# Binding a hydrophobic patch on the mite allergen Gly d 2.02

The surface this binder covers is a largely hydrophobic patch of strands and loops, rich in valine, isoleucine and proline. It belongs to Gly d 2.02, a group 2 allergen of the mite Glycyphagus domesticus.

Target sequence: GKMKFKDCGKGEVTELDITDCSGDFCVIHRGKPLTLEAKFAANQDTTKATIKVLAKVAGTPIQVPGLETDGCKFVKCPIKKGDPIDFKYTTTVPAILPKVKAEVTAELVGDHGVLACGRFGRQVE

Starting minibinder, 73 residues: SNPLFQAVMLLFAAAVEQDEKGFTIDESRRFIRRADELLEEARASSENNDELIRHLEQLRSVLKRKLRELEAQ

Co-folded model of the target and the binder:
Amino acid sequence: GKMKFKDCGKGEVTELDITDCSGDFCVIHRGKPLTLEAKFAANQDTTKATIKVLAKVAGTPIQVPGLETDGCKFVKCPIKKGDPIDFKYTTTVPAILPKVKAEVTAELVGDHGVLACGRFGRQVE
Amino acid sequence: SNPLFQAVMLLFAAAVEQDEKGFTIDESRRFIRRADELLEEARASSENNDELIRHLEQLRSVLKRKLRELEAQ
């Protein structure tokens, strides 16, 4: 469902939808598929789109291991400034993860900087 | 199923959870030891573990920086 999120870009994302989530906090279920959908207009010409999903360890944002980082597998690259983008990212939550709460920063980065960025809380169940 | 990947994911998740509670010197050393054990396993494997090694090295670096900060207090 539709999520509330903290903007960490310049307001590019107009809609964020995450499977079985709503509001400010997203509960994700181990072993289940998860689809994130973000809608934004491209703010740059770019040949690539790198997916970064970050969580803090000892105050430092660190990339979550094992997630796809090539956004061009989910949208057509190259991207032109002004293009409407419907970014759909699907993954399966690993069944062995322990229960954990964390704030996650999800961003998409192009040749000239951040294409889209949002922060939201999540709980692994 | 890749047991090394599973162990790396567990260490990462535990480190994220510990950050909410705060790291002590002892906890930082414990997490660093575990990261070093997994790095040894990953480097000794005949399989390509370059991505896992990169993640482990990043995690270890962050934890070592935290340990240095704590020891300087």

Helix 1 of the binder lies across the patch, with Phe12 against target residues Ile62 to Pro65, while helix 3 runs from target Pro65 toward target Ala58. Residues belong to the binder unless marked as the target's. All structures and binding outcomes here come from computed predictions, not measurements.

## Where helices 1 and 3 meet the target

With glutamate in place of Asp19, tyrosine in place of Val62 and valine in place of Leu63, predicted binding falls sharply. Originally, Asp19 hydrogen-bonds to the backbone of target Ala58 and Gly59, Val62 rests on target Val57, Thr60 and Ile62, and Leu63 grazes target Val57. The new binder cannot be placed reliably, so crowding by tyrosine is only a guess.

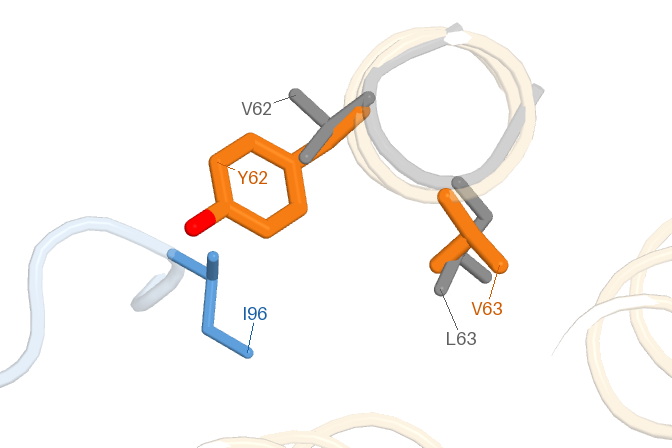
Tyrosine at 62 and valine at 63 with target Ile96, the old binder overlaid on the new pose, showing old side chains in gray, new ones in orange and the target in blue. The close-ups each come from a single predicted structure, whose polar contacts are dashed; the discussion ignores those that don't recur across predictions.

For arginine in place of Gln6 and threonine in place of His55, the model expects binding to rise. Position 6 still meets target Ile96 and position 55 target Pro65, but Phe5 and Glu51 now reach that proline too. The smaller threonine may let its neighbors settle closer. Both substitutions carry forward in the best design so far.

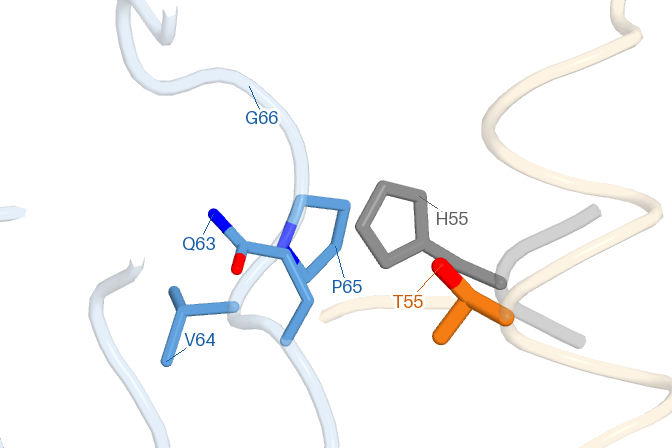
Threonine in place of His55, with target residues Gln63 to Gly66.

The short version for threonine in place of Glu51 and tyrosine in place of Thr55: likely much worse binding, by prediction. Glu51 touches target Pro65 and hydrogen-bonds to the backbone of target Gly66, whereas the shorter threonine holds no contact. Tyr55 reaches target Gln63 and Pro65, but Phe5 loses target Pro65 and Gly66. Either the missing bond or the added bulk could be responsible.

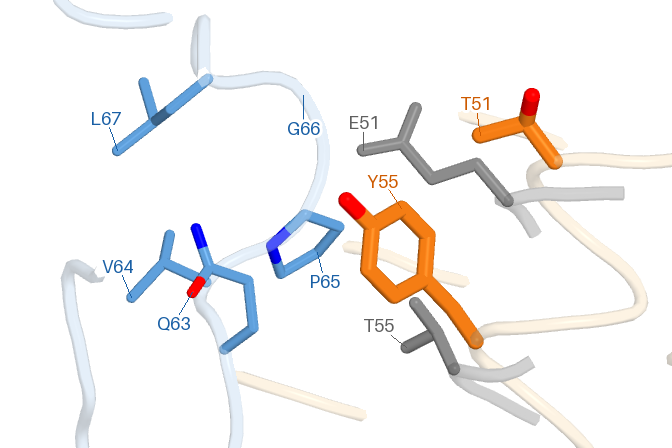
Threonine at 51 and tyrosine at 55, with target residues Gln63 to Leu67.

With leucine in place of Phe12, modelled binding comes out about equal to that of the best design so far. Leucine keeps target Ile62 and Val64 but gives up target Val57, Gln63 and Pro65. New packing by Leu10 and Val16 may compensate, and an aromatic ring appears dispensable.

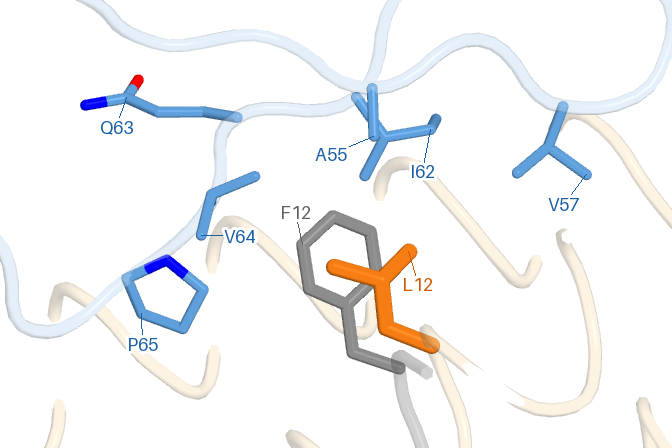
Leucine in place of Phe12, with target Val57, Ile62, Val64 and Pro65.

## Around the target's Ala58 turn

Relative to the best design so far, combining tyrosine in place of Ala15, glutamine in place of Glu51 and isoleucine in place of Val62 is predicted to strongly disfavor complex formation. Ala15 and Val62 both sit against target Val57, where larger side chains may not fit. No dependable arrangement emerges to test that idea.

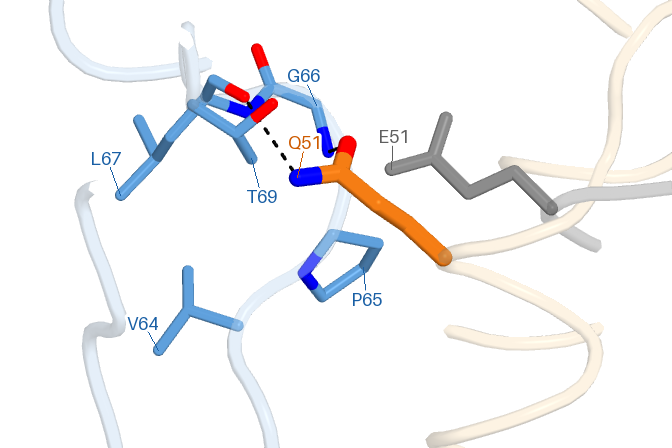
Glutamine in place of Glu51, with target Pro65, Gly66 and Leu67.

For binding to the target, isoleucine in place of Asp19 is computed to be very harmful. Aspartate lies against target Val57 and bonds to the backbone of target Ala58, while isoleucine only brushes them. Phe12 and Ala15 lose contacts as well. A hydrocarbon side chain cannot accept a hydrogen bond, so this lone substitution suggests that the short carboxylate anchors helix 1.

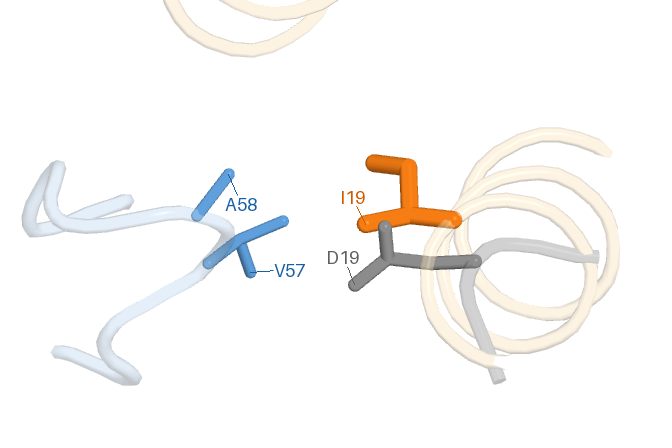
Isoleucine in place of Asp19, with target Val57 and Ala58 and the old binder overlaid on the new pose.

With leucine in place of Phe12, methionine in place of Glu17 and tyrosine in place of Val62, expected binding drops steeply. Glu17 only skims target Val100 beforehand, and the new complex is too uncertain to read. Since Leu12 is tolerated alone, suspicion falls on the others, especially a large ring replacing the valine beside target Val57.

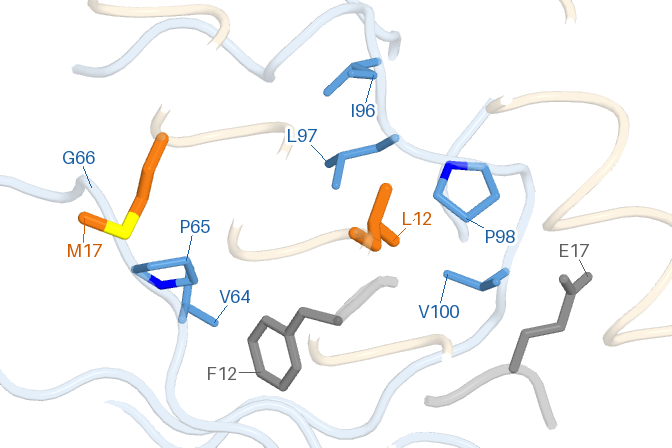
Leucine at 12 and methionine at 17, with target Val64, Pro65, Pro98 and Val100.

For phenylalanine in place of Lys66, the model expects binding to fall a long way. Both side chains contact target Ala58 from helix 3, but Phe12 and Val62 now lose target Val57, and Phe5 loses target Pro65. The local contact does not explain the drop, though a rigid ring might shift the whole binder.

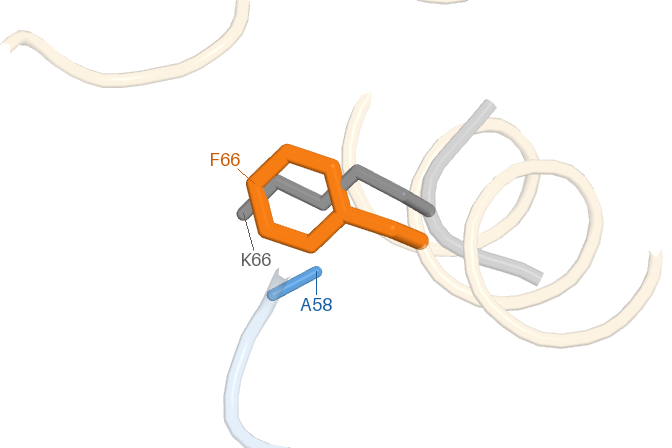
Phenylalanine in place of Lys66, with target Ala58.

## Along the contact helices and behind them

The short version for tyrosine in place of Phe5, serine in place of Glu51 and tyrosine in place of Arg65: much worse predicted binding. Tyr5 keeps target Gly66 but loses target Pro65, and Ser51 makes only glancing contacts. Tyr65 forfeits arginine's hydrogen bonds to target Ala58 and Thr60. Losing polar anchors at both ends of helix 3 is a plausible cause.

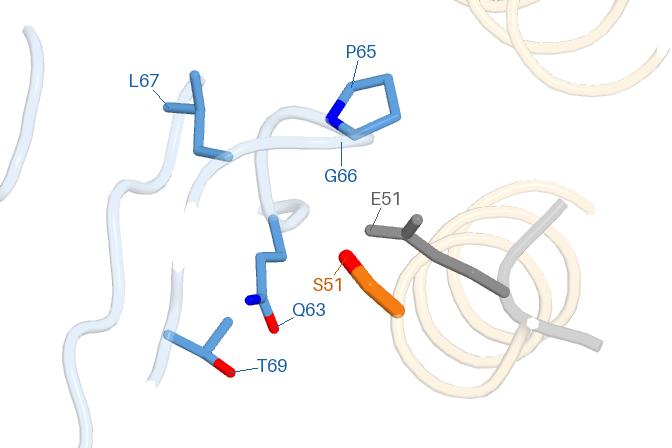
Serine in place of Glu51, with target Gln63, Pro65, Gly66 and Leu67.

With threonine in place of Leu10 and alanine in place of Val16, computed binding comes out far weaker than for the best design so far. Thr10 hardly reaches target Ile96, which leucine covers. Ala16 meets target Pro98, whereas valine hovers near target Val57. Ala15 and Asp19 both lose target Val57, suggesting that helix 1 slips when these side chains shrink.

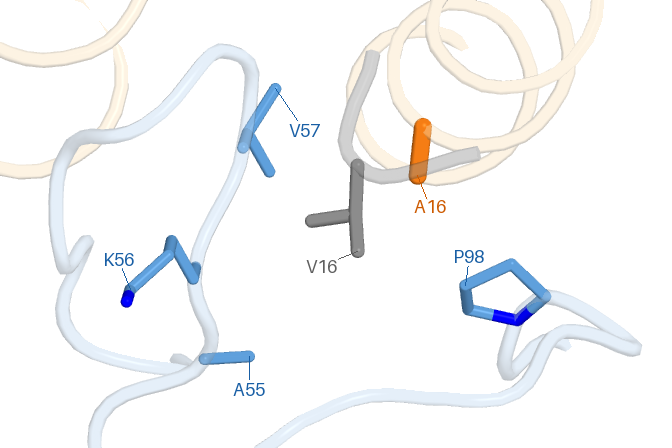
Alanine in place of Val16, with target Ala55, Lys56, Val57 and Pro98.

Relative to the best design so far, tryptophan in place of both Phe12 and Asp19, with histidine in place of Leu52, seems in the model to greatly disfavor complex formation. No trustworthy placement results. The substitutions enlarge a central residue, remove the carboxylate that bonds to target Ala58 and put a polar ring near target Pro65, and their effects cannot be separated.

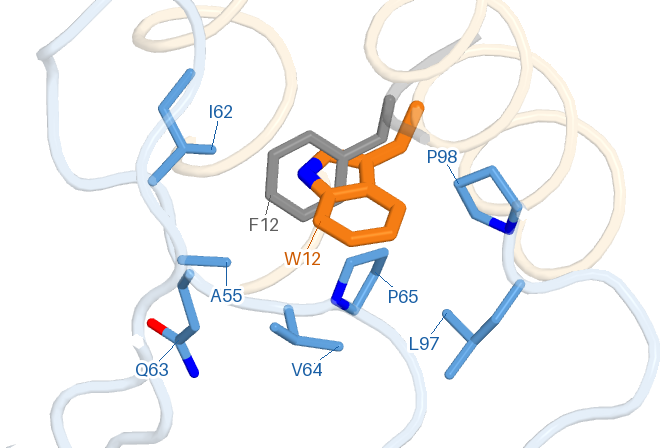
Tryptophan in place of Phe12, with target Ile62, Val64, Pro65 and Leu97.

For predicted binding, alanine in place of Glu40 with isoleucine in place of Glu41 is inconsequential. Both positions lie on helix 2 and have no lasting contact with the target, before or after. Arg65 loses its hydrogen bonds while Met9 and Val16 gain packing, so those bonds may be replaceable.

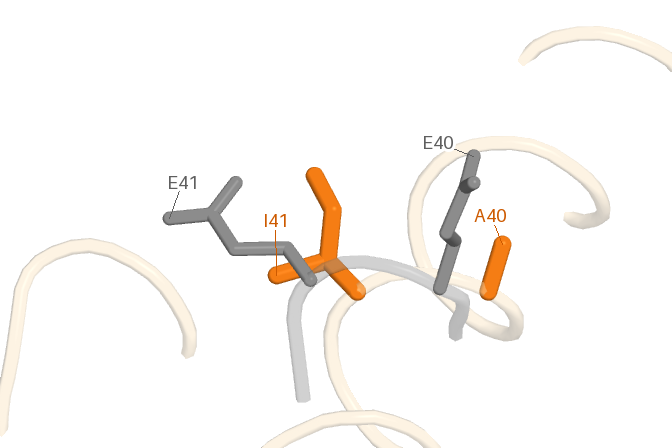
Alanine at 40 and isoleucine at 41, with no target residue near enough to draw.

## Facing the target from Ile96 to Ala102

With alanine in place of Met9, tyrosine in place of Leu10 and lysine in place of Glu20, predicted binding falls. Lys20 turns a faint touch on target Lys101 into packing and a backbone hydrogen bond. However, position 9 loses target Pro65 and position 10 loses target Ile96. The lost hydrophobic contact along helix 1 probably outweighs the new bond.

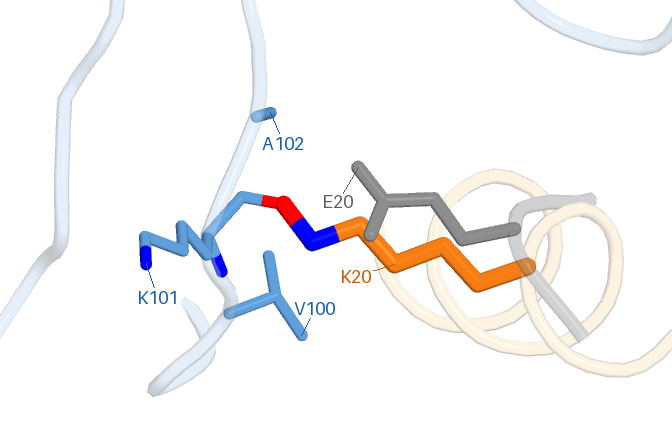
Lysine in place of Glu20, with target Val100, Lys101 and Ala102.

For glutamine in place of Arg6, the model expects binding to hold. Either side chain lies against target Ile96, and no other contact changes. This reversal leaves Thr55 as the only difference from the start, so threonine appears to account for the earlier gain. The best design so far retains Arg6.

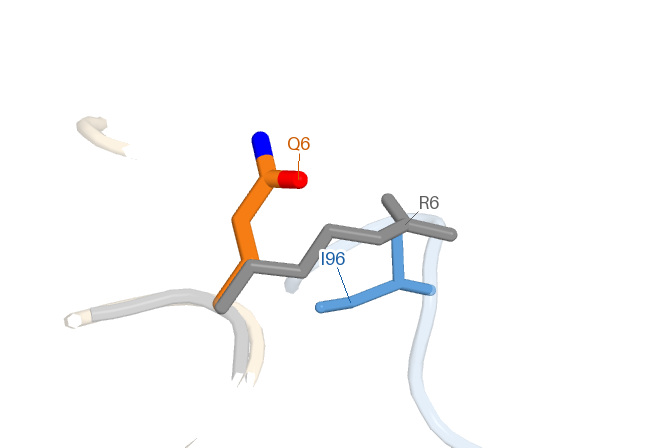
Glutamine in place of Arg6, with target Ile96.

The short version for arginine in place of Glu20, lysine in place of Arg29 and histidine in place of Phe31: slightly better predicted binding. Position 20 still just grazes target Lys101, and the other two, on helix 2, stay clear of the target. Elsewhere, Phe12 gains target Ala55 and Val16 gains target Val100, while Phe23 and Leu59 lose target Val57. These contacts offer no clear explanation. All three substitutions carry forward.

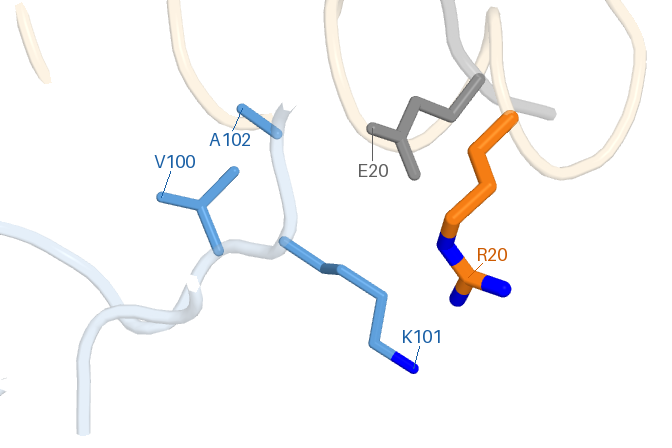
Arginine in place of Glu20, with target Val100, Lys101 and Ala102.

With isoleucine in place of Val16, modelled binding comes out slightly stronger than for the best design so far. Both residues rest on target Val100 and Ala102. Isoleucine's extra carbon presumably fills the same hydrophobic space a little better, and it is kept.

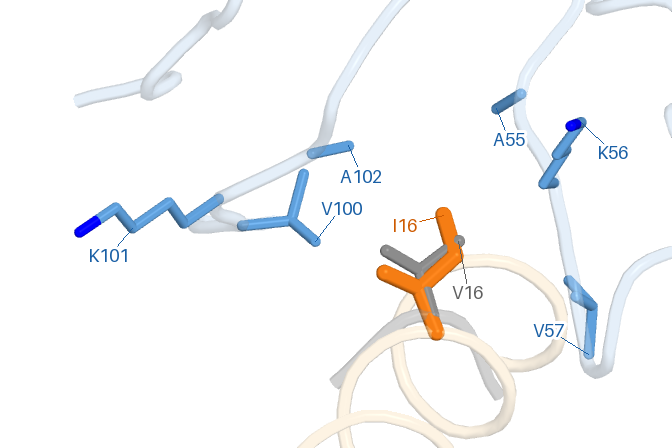
Isoleucine in place of Val16, with target Val57, Val100 and Ala102.

Relative to the best design so far, valine in place of Ile16 with phenylalanine in place of Leu52 is expected to strongly disfavor complex formation. Position 16 trades target Ala102 for target Pro98. Phe52 meets target Pro65 as leucine does, but Phe5 loses that proline, and both Phe5 and Arg6 lose target Ile96. Because valine alone costs little, the ring at 52 is the likelier cause, perhaps through crowding.

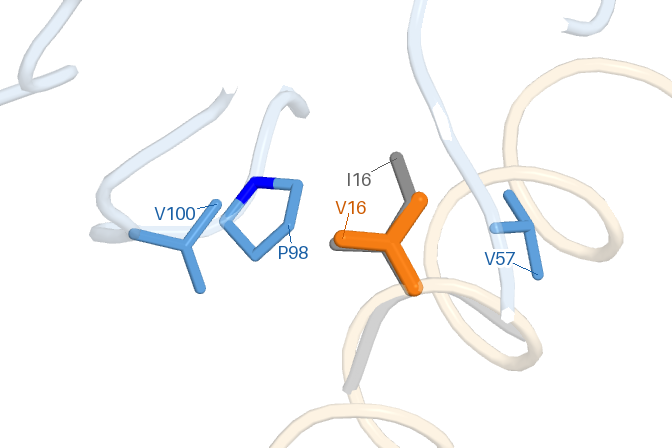
Valine in place of Ile16, with target Val57, Pro98 and Val100 and the old binder overlaid on the new pose.

## The whole interface

The best design overall carries Arg6, Ile16, Arg20, Lys29, His31 and Thr55. It is predicted to bind far better than the start, with moderate confidence in the modelled interface.

Final sequence: SNPLFRAVMLLFAAAIEQDRKGFTIDESKRHIRRADELLEEARASSENNDELIRTLEQLRSVLKRKLRELEAQ

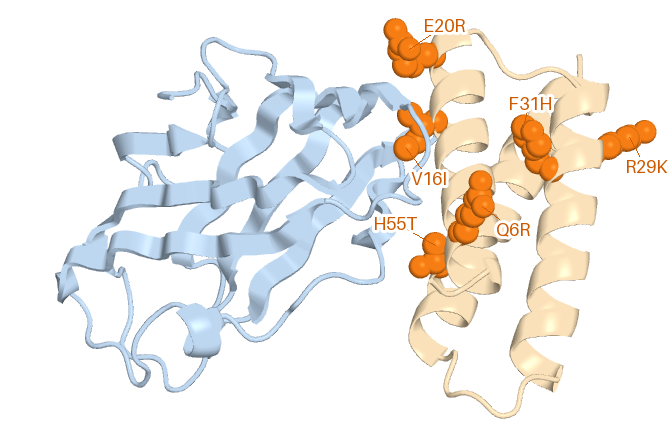
The final complex, with the target pale blue, the binder pale orange and side chains that differ from the start as orange spheres.

The predictions favor a hydrophobic face on helix 1: phenylalanine or leucine at 12 against target Ile62 and Val64, and isoleucine at 16 against target Val100 and Ala102, supported by Phe5, Met9 and Leu10. Beside target Pro65, they prefer compact threonine at 55 and leucine at 52. At the target's Ala58 turn, they favor hydrogen-bonding aspartate at 19 and flexible lysine at 66.

Keeping Glu51 for the backbone of target Gly66, and small Ala15 and Val62 against target Val57, also looks prudent, though that evidence comes only from combined substitutions. The predictions argue against stripping hydrophobic bulk from helix 1, replacing Asp19 with a hydrophobic residue, or adding aromatic rings to the contact face of helix 3.